The target is gas vesicle protein K from Haloferacales, possibly a single domain of it.

Target sequence: MEPELRGELEMAADELVTELVDLGLAETGQGPPSTEYILGMMEVILYGMIDDQLSESEMMVLDGDQVVREVRQIVYRREDDVRTELNQHDGGSINDTTTKIFDS

Starting nanobody, numbered sequentially along the chain: EVQLVESGGGLVQPGGSLRLSCAASGGTFSKITMGWFRQAPGKEREFVAAIESRDLGTAYADSVKGRFTISADNSKNTAYLQMNSLKPEDTAVYYCAKLTLRGLGDWGQGTLVTVSS

Predicted starting complex, target first:
Amino acid sequence: MEPELRGELEMAADELVTELVDLGLAETGQGPPSTEYILGMMEVILYGMIDDQLSESEMMVLDGDQVVREVRQIVYRREDDVRTELNQHDGGSINDTTTKIFDS
Amino acid sequence: EVQLVESGGGLVQPGGSLRLSCAASGGTFSKITMGWFRQAPGKEREFVAAIESRDLGTAYADSVKGRFTISADNSKNTAYLQMNSLKPEDTAVYYCAKLTLRGLGDWGQGTLVTVSS
């Protein structure tokens, strides 16, 4: 993708880490968000940003496979940051095989 | 304000198939860029799949890749999740969402999928 667009997505991803973790943890009556849940929310938002910024003609000339790879790279580069912020609010270790159960 | 309505959930045997729908209404919706998420009772909330509606691309969680297919029909403001080779581990309430940079997005009410023999 164009460097300017990529730069905007990188900046948005940085801002979204804390915002999406806070949003996910604030949802009551549900189990805790996984790291992958937060990263998935970020990915949907970044696709929406691409939709909002590019015209139909600009979209039609993109290499879709390359754009998807770049978006996933941007998102998953923040995986450790998301995991760290989720763990700060949990007060303990979390992994996929020992998921804590939150009160409903 | 956009309203999202999931449908297509139900009870199915392991190895079976279901197709979920996420219909959008009540707002300006030029494209269906959205994600599917799920939660089983007592489990963490999980990402399932996402689609950029202009055929740019799709993304899948590793646990569903190769079994689930996300698609969209922009003329109907509807996204679909085709779920094949279902496993008991896929049992969950499935939610669709259209999310924005400003945080809170539009979520459906959820549709229950139960995979049990």

All structures are computed, and every reported effect on binding comes from a calculation on the modelled interface rather than from an experiment.

The first candidate changes the nanobody's CDR3, with L to E at position 99 and T to V at position 100. L99 rests on target M41, V44 and I45, while T100 only grazes I45. Predicted affinity decreases, and the starting design remains the template, the design on which mutations are made. E99 leaves M41 and lies near target D52, and V100 makes no lasting contact. A carboxylate between hydrophobic residues and another acid is the likely cost, although the mutations are not separated.

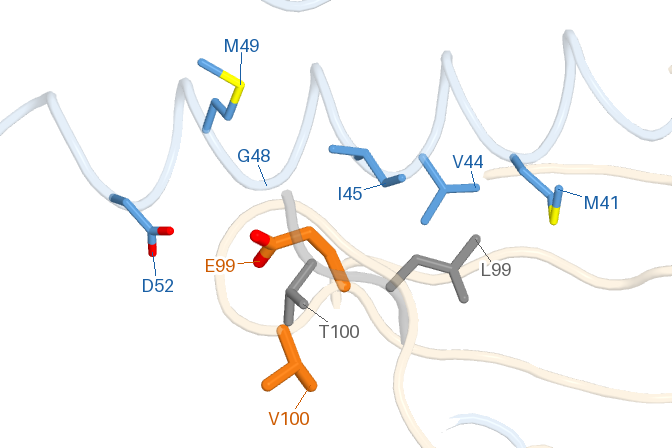
L to E at position 99 and T to V at position 100 near target M41, V44, I45 and D52, with old side chains gray, new ones orange and target residues blue. These views use one predicted model apiece and draw its polar contacts as dashes; some don't hold up in repeat predictions, and the text doesn't count them.

The next candidate combines L to H at position 56 and A to E at position 59, both in CDR2, with L to S at position 99. L56 lies against target M59, L62, G64 and V67, A59 against R72, and L99 against M41, V44 and I45. This candidate is much less likely to bind, by the model. No reliable pose emerges, but replacing both leucines with polar residues plausibly weakens two hydrophobic patches at once.

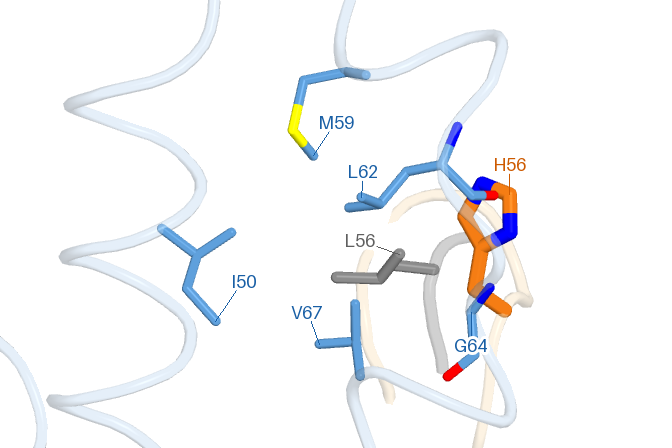
L to H at position 56, with target M59, L62, G64 and V67.

Also in CDR2, A to Y at position 50 is paired with R to H at position 54. A50 touches target Y47, while R54 forms a salt bridge with D51, hydrogen-bonds to the backbone of D51 and L54, and contacts M59. Predicted affinity decreases sharply, and the complex cannot be modelled with confidence. Tyrosine may crowd the site, and histidine lacks arginine's reach and dependable charge.

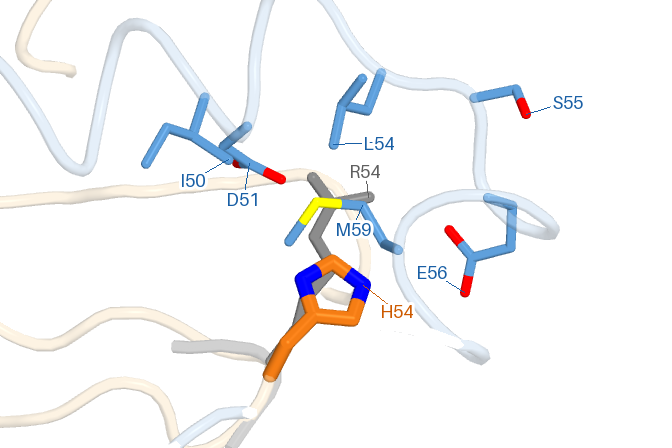
R to H at position 54, with target D51, L54, E56 and M59.

M to F at position 34 in CDR1 accompanies L to Y at position 101 in CDR3. M34 brushes target V44, and L101 contacts L16. By the model, binding becomes far less likely. Y101 hydrogen-bonds to target E15 and meets M49, but F34 has no steady partner, and nanobody T33 loses target Y47. Position 34 usually faces the nanobody's core, so a ring there may displace neighboring residues.

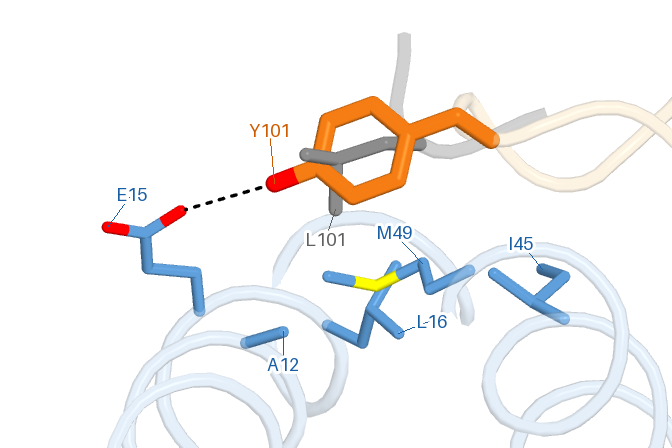
L to Y at position 101, with target E15, L16 and M49.

Another candidate carries L to Y at both positions 99 and 101, where the leucines contact the target's M41, V44 and I45 patch and L16, respectively. Predicted affinity increases, and this becomes the template. Y99 lies along target I45, G48, M49 and D52 and hydrogen-bonds to D52, whereas Y101 only skims D52. Nanobody S53 gains a hydrogen bond to target D51, and R102 reaches M49. Tyrosine probably suits position 99 because its ring covers nonpolar surface while its hydroxyl meets the acid, though the two mutations share the credit.

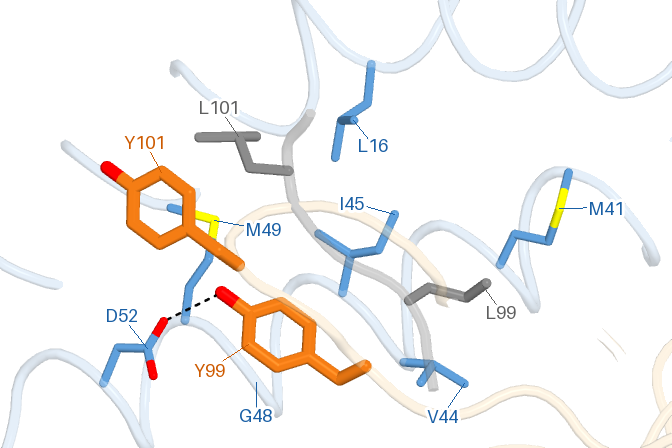
L to Y at positions 99 and 101, with target L16, I45, G48, M49 and D52.

On this template, M to Y at position 34 joins R to L at position 102 in CDR3. M34 is at the margin of target V44, and R102 leans on M49. A large decrease in predicted affinity follows. Y34 adds nothing, L102 holds no contact, and the hydrogen bonds from nanobody T33 to target D51 and from Y99 to D52 disappear. A ring at position 34 may again disturb the loops, and losing the arginine may contribute.

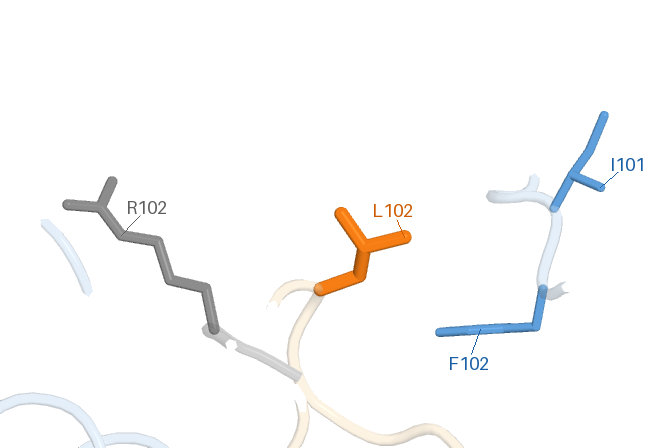
R to L at position 102, with the old binder laid onto the new pose and target I101 and F102 drawn.

The following candidate has S to A at position 53 in CDR2, Y to V at position 99 and Y to F at position 101. S53 hydrogen-bonds to target D51, Y99 spans I45 to D52 and bonds to the latter, and Y101 is peripheral. The model finds it much less likely to bind and gives no dependable pose. Valine can supply neither the reach nor the hydroxyl of Y99, a plausible but unisolated cause.

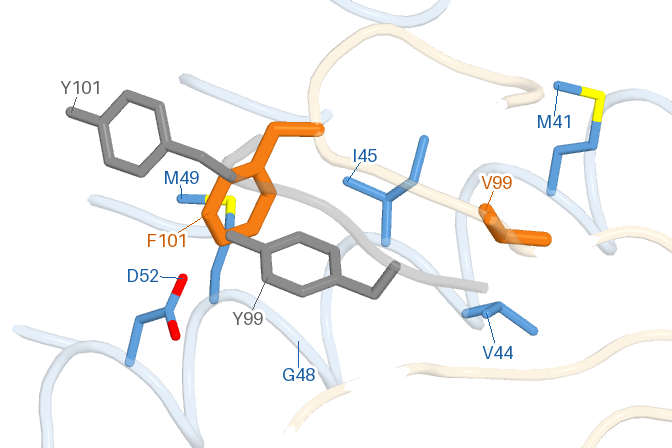
Y to V at position 99 and Y to F at position 101, with target I45, G48, M49 and D52.

S to G at position 53 is tested alone, at the serine that hydrogen-bonds to target D51. The candidate is more likely to bind, by the model, and is adopted as the template. G53 retains only a glancing contact with D51, so the contacts do not explain the gain. Glycine may let CDR2 take a more favorable backbone shape.

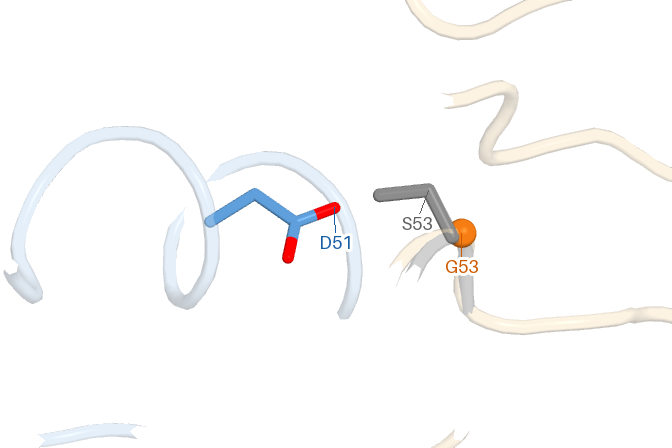
S to G at position 53, with target D51.

Next comes R to K at position 54. In the template, R54 forms salt bridges with target D51 and E56, hydrogen-bonds to the backbone of D51 and L54, and touches M59. Predicted affinity decreases greatly. K54 keeps only M59, and nanobody R45 and R102 lose target E27 and M49. Positive charge alone appears insufficient, probably because arginine's guanidinium group can engage several acceptors at once in a way that lysine's amine cannot.

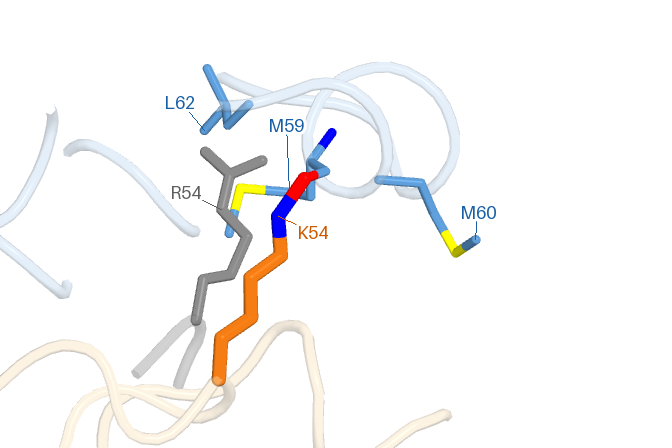
R to K at position 54, with the old binder laid onto the new pose and target M59, M60 and L62 drawn.

G to Y at position 57 adds a side chain where CDR2 just reaches target V68. Binding is less likely, by the model. Y57 contacts target Y47, V67 and V68, but nanobody R54 loses its bonds to the target backbone and its salt bridge with E56. The bulky ring may shift the loop at a cost that the added packing does not repay.

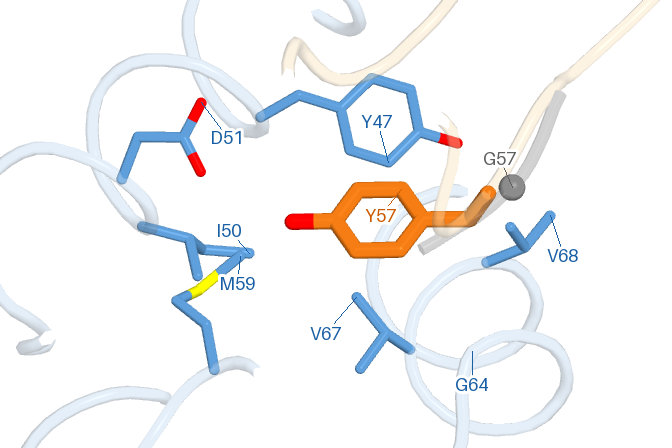
G to Y at position 57, with target Y47, V67 and V68.

T to V at position 33 in CDR1 is combined with Y to I at position 99. T33 sits against target Y47 and G48 and hydrogen-bonds to D51, while Y99 covers I45 and G48 and bonds to D52. Predicted affinity decreases steeply, with no trustworthy pose. Each mutation removes a hydroxyl that serves a target aspartate, and either could be responsible.

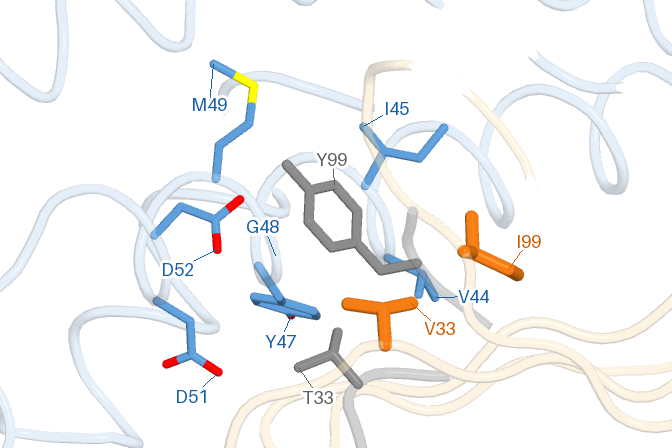
T to V at position 33 and Y to I at position 99, with target I45, Y47, G48, D51 and D52.

A further candidate brings together E to S at position 52 and G to V at position 57 in CDR2, and T to S at position 100 in CDR3. E52 touches target Y47 but sits near the like-charged D51, G57 grazes V68, and T100 has no stable contact. Predicted affinity increases, and all three mutations pass into the template. S52 keeps Y47 and hydrogen-bonds to its backbone, V57 nestles against Y47 and V67, and S100 stays unengaged. Nanobody K31 takes over the bonds to the backbone of target D51 and L54 from R54, which gives up its salt bridge to D51 but pairs with E56. Relief of charge repulsion and compact hydrophobic packing probably help, though neither is isolated.

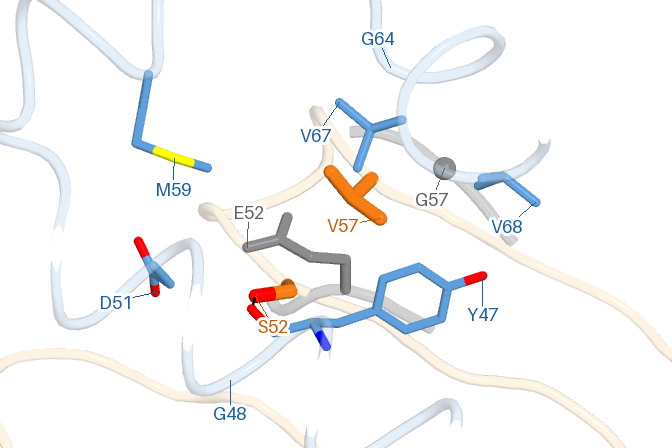
E to S at position 52 and G to V at position 57, with target Y47, D51, V67 and V68.

R to I at position 102 replaces the arginine that lies on target M49. The model rates this candidate less likely to bind. I102 finds no steady partner, and a new hydrogen bond from nanobody R45 to target Q30 does not compensate. As with leucine, the shorter side chain seems unable to reach M49, and positive charge may also be useful near this acidic target.

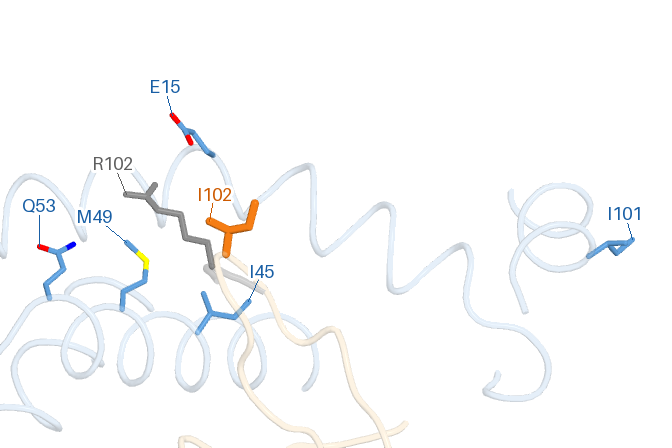
R to I at position 102, with target E15, I45, M49 and Q53.

I to Y at position 32 in CDR1 comes with G to D at position 53 and R to G at position 54. I32 and G53 lightly touch target D51, G53 also skims M59, and R54 forms a salt bridge with E56. The result is a decrease in predicted affinity. Y32 remains marginal, D53 sits near target D51, G54 makes no contact, and nanobody S52 loses target Y47. Adding an acid and removing a base probably both work against this acidic stretch.

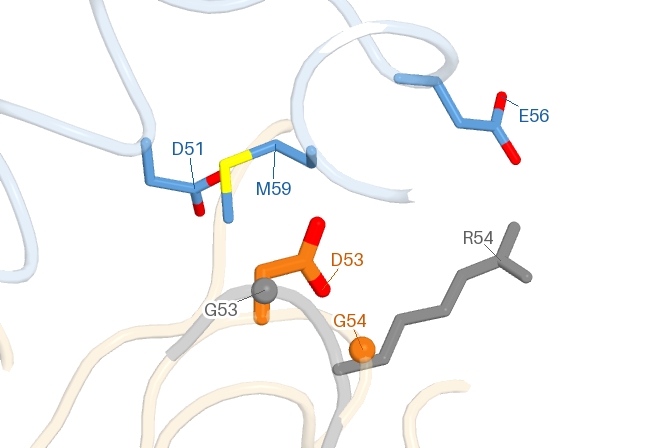
G to D at position 53 and R to G at position 54, with target D51, E56 and M59.

Within CDR3, one candidate makes Y to W at position 99, S to L at position 100 and L to F at position 104. Y99 covers target I45, G48 and M49 and bonds to D52, S100 is free, and L104 lies on M41, V44 and I45. It is far less likely to bind, by the model. W99 moves onto the patch that L104 held and loses D52, F104 turns to target L23, and L100 contacts nothing steadily. The larger rings appear to rearrange the loop, with nanobody R102 also leaving target M49.

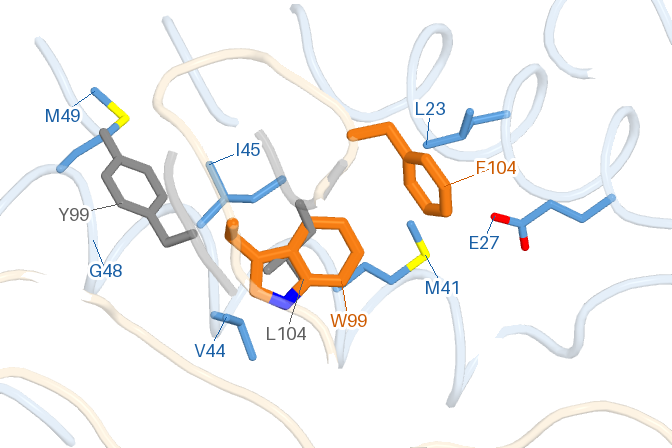
Y to W at position 99 and L to F at position 104, with target L23, M41, V44 and I45.

A to V at position 50 and A to E at position 59 are tried with Y to F at position 99. Both alanines touch target Y47, A59 also meets V68, and Y99 makes its ring contacts and hydrogen bond to D52. Predicted affinity decreases markedly. The pose shifts, with V50 adding target V44, E59 forming a salt bridge with R72, and F99 settling on M41, V44 and I45, away from D52. This suggests that the hydroxyl holds Y99 in place, although the larger residues in CDR2 may also drive the shift.

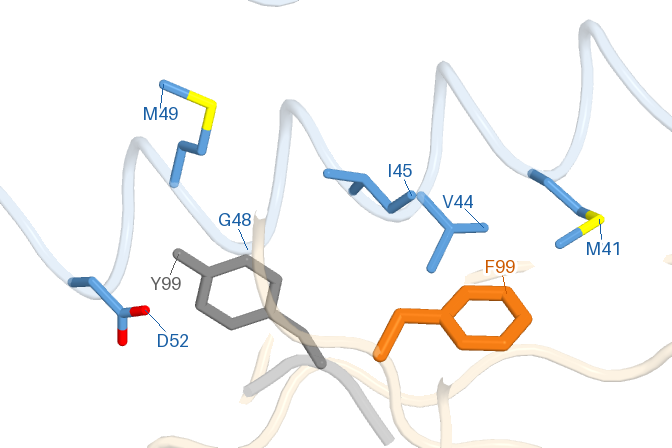
Y to F at position 99, with target M41, V44, I45 and D52.

The best design is the standing template, which carries S52, G53, V57, Y99, S100 and Y101. Its interface is modelled with confidence, and its predicted affinity is far above that of the starting nanobody.

Final sequence: EVQLVESGGGLVQPGGSLRLSCAASGGTFSKITMGWFRQAPGKEREFVAAISGRDLVTAYADSVKGRFTISADNSKNTAYLQMNSLKPEDTAVYYCAKYSYRGLGDWGQGTLVTVSS

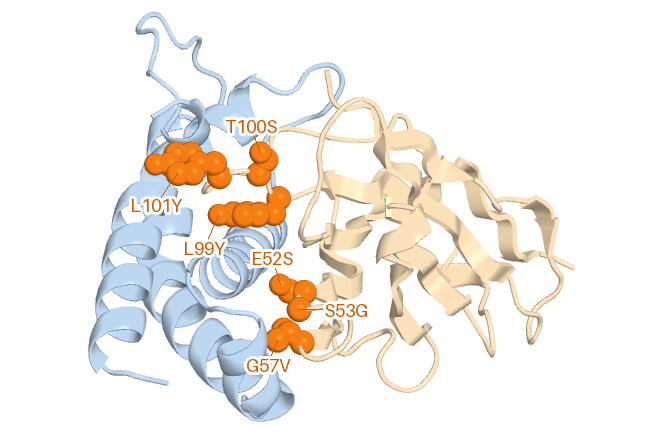
The final complex, with the target pale blue, the binder pale orange and the side chains that differ from the start as orange spheres.

The predictions favor a binder that covers the target's helical face from Y37 to M49 with hydrophobic residues and offers hydrogen-bond donors and positive charge to the acidic edge at D51, D52 and E56. Nanobody framework residues F37, R45, F47 and W107, never mutated here, cover target Y37 to V44, and L104 adds to this patch. Tyrosine is preferred at position 99, joining ring packing to a hydrogen bond with target D52, and every candidate that replaces it fares much worse, though always with other mutations present. Around target Y47, the favored nanobody residues are compact: T33, A50, S52, V57 and A59. Nanobody K31 bonds to the target backbone, and L56 covers target M59.

Single mutations support glycine at position 53 and arginine at positions 54 and 102, and argue against tyrosine at position 57. Combined mutations suggest, less firmly, avoiding acids at positions 52, 53 and 99, rings at positions 34 and 104, and larger side chains at positions 50 and 59.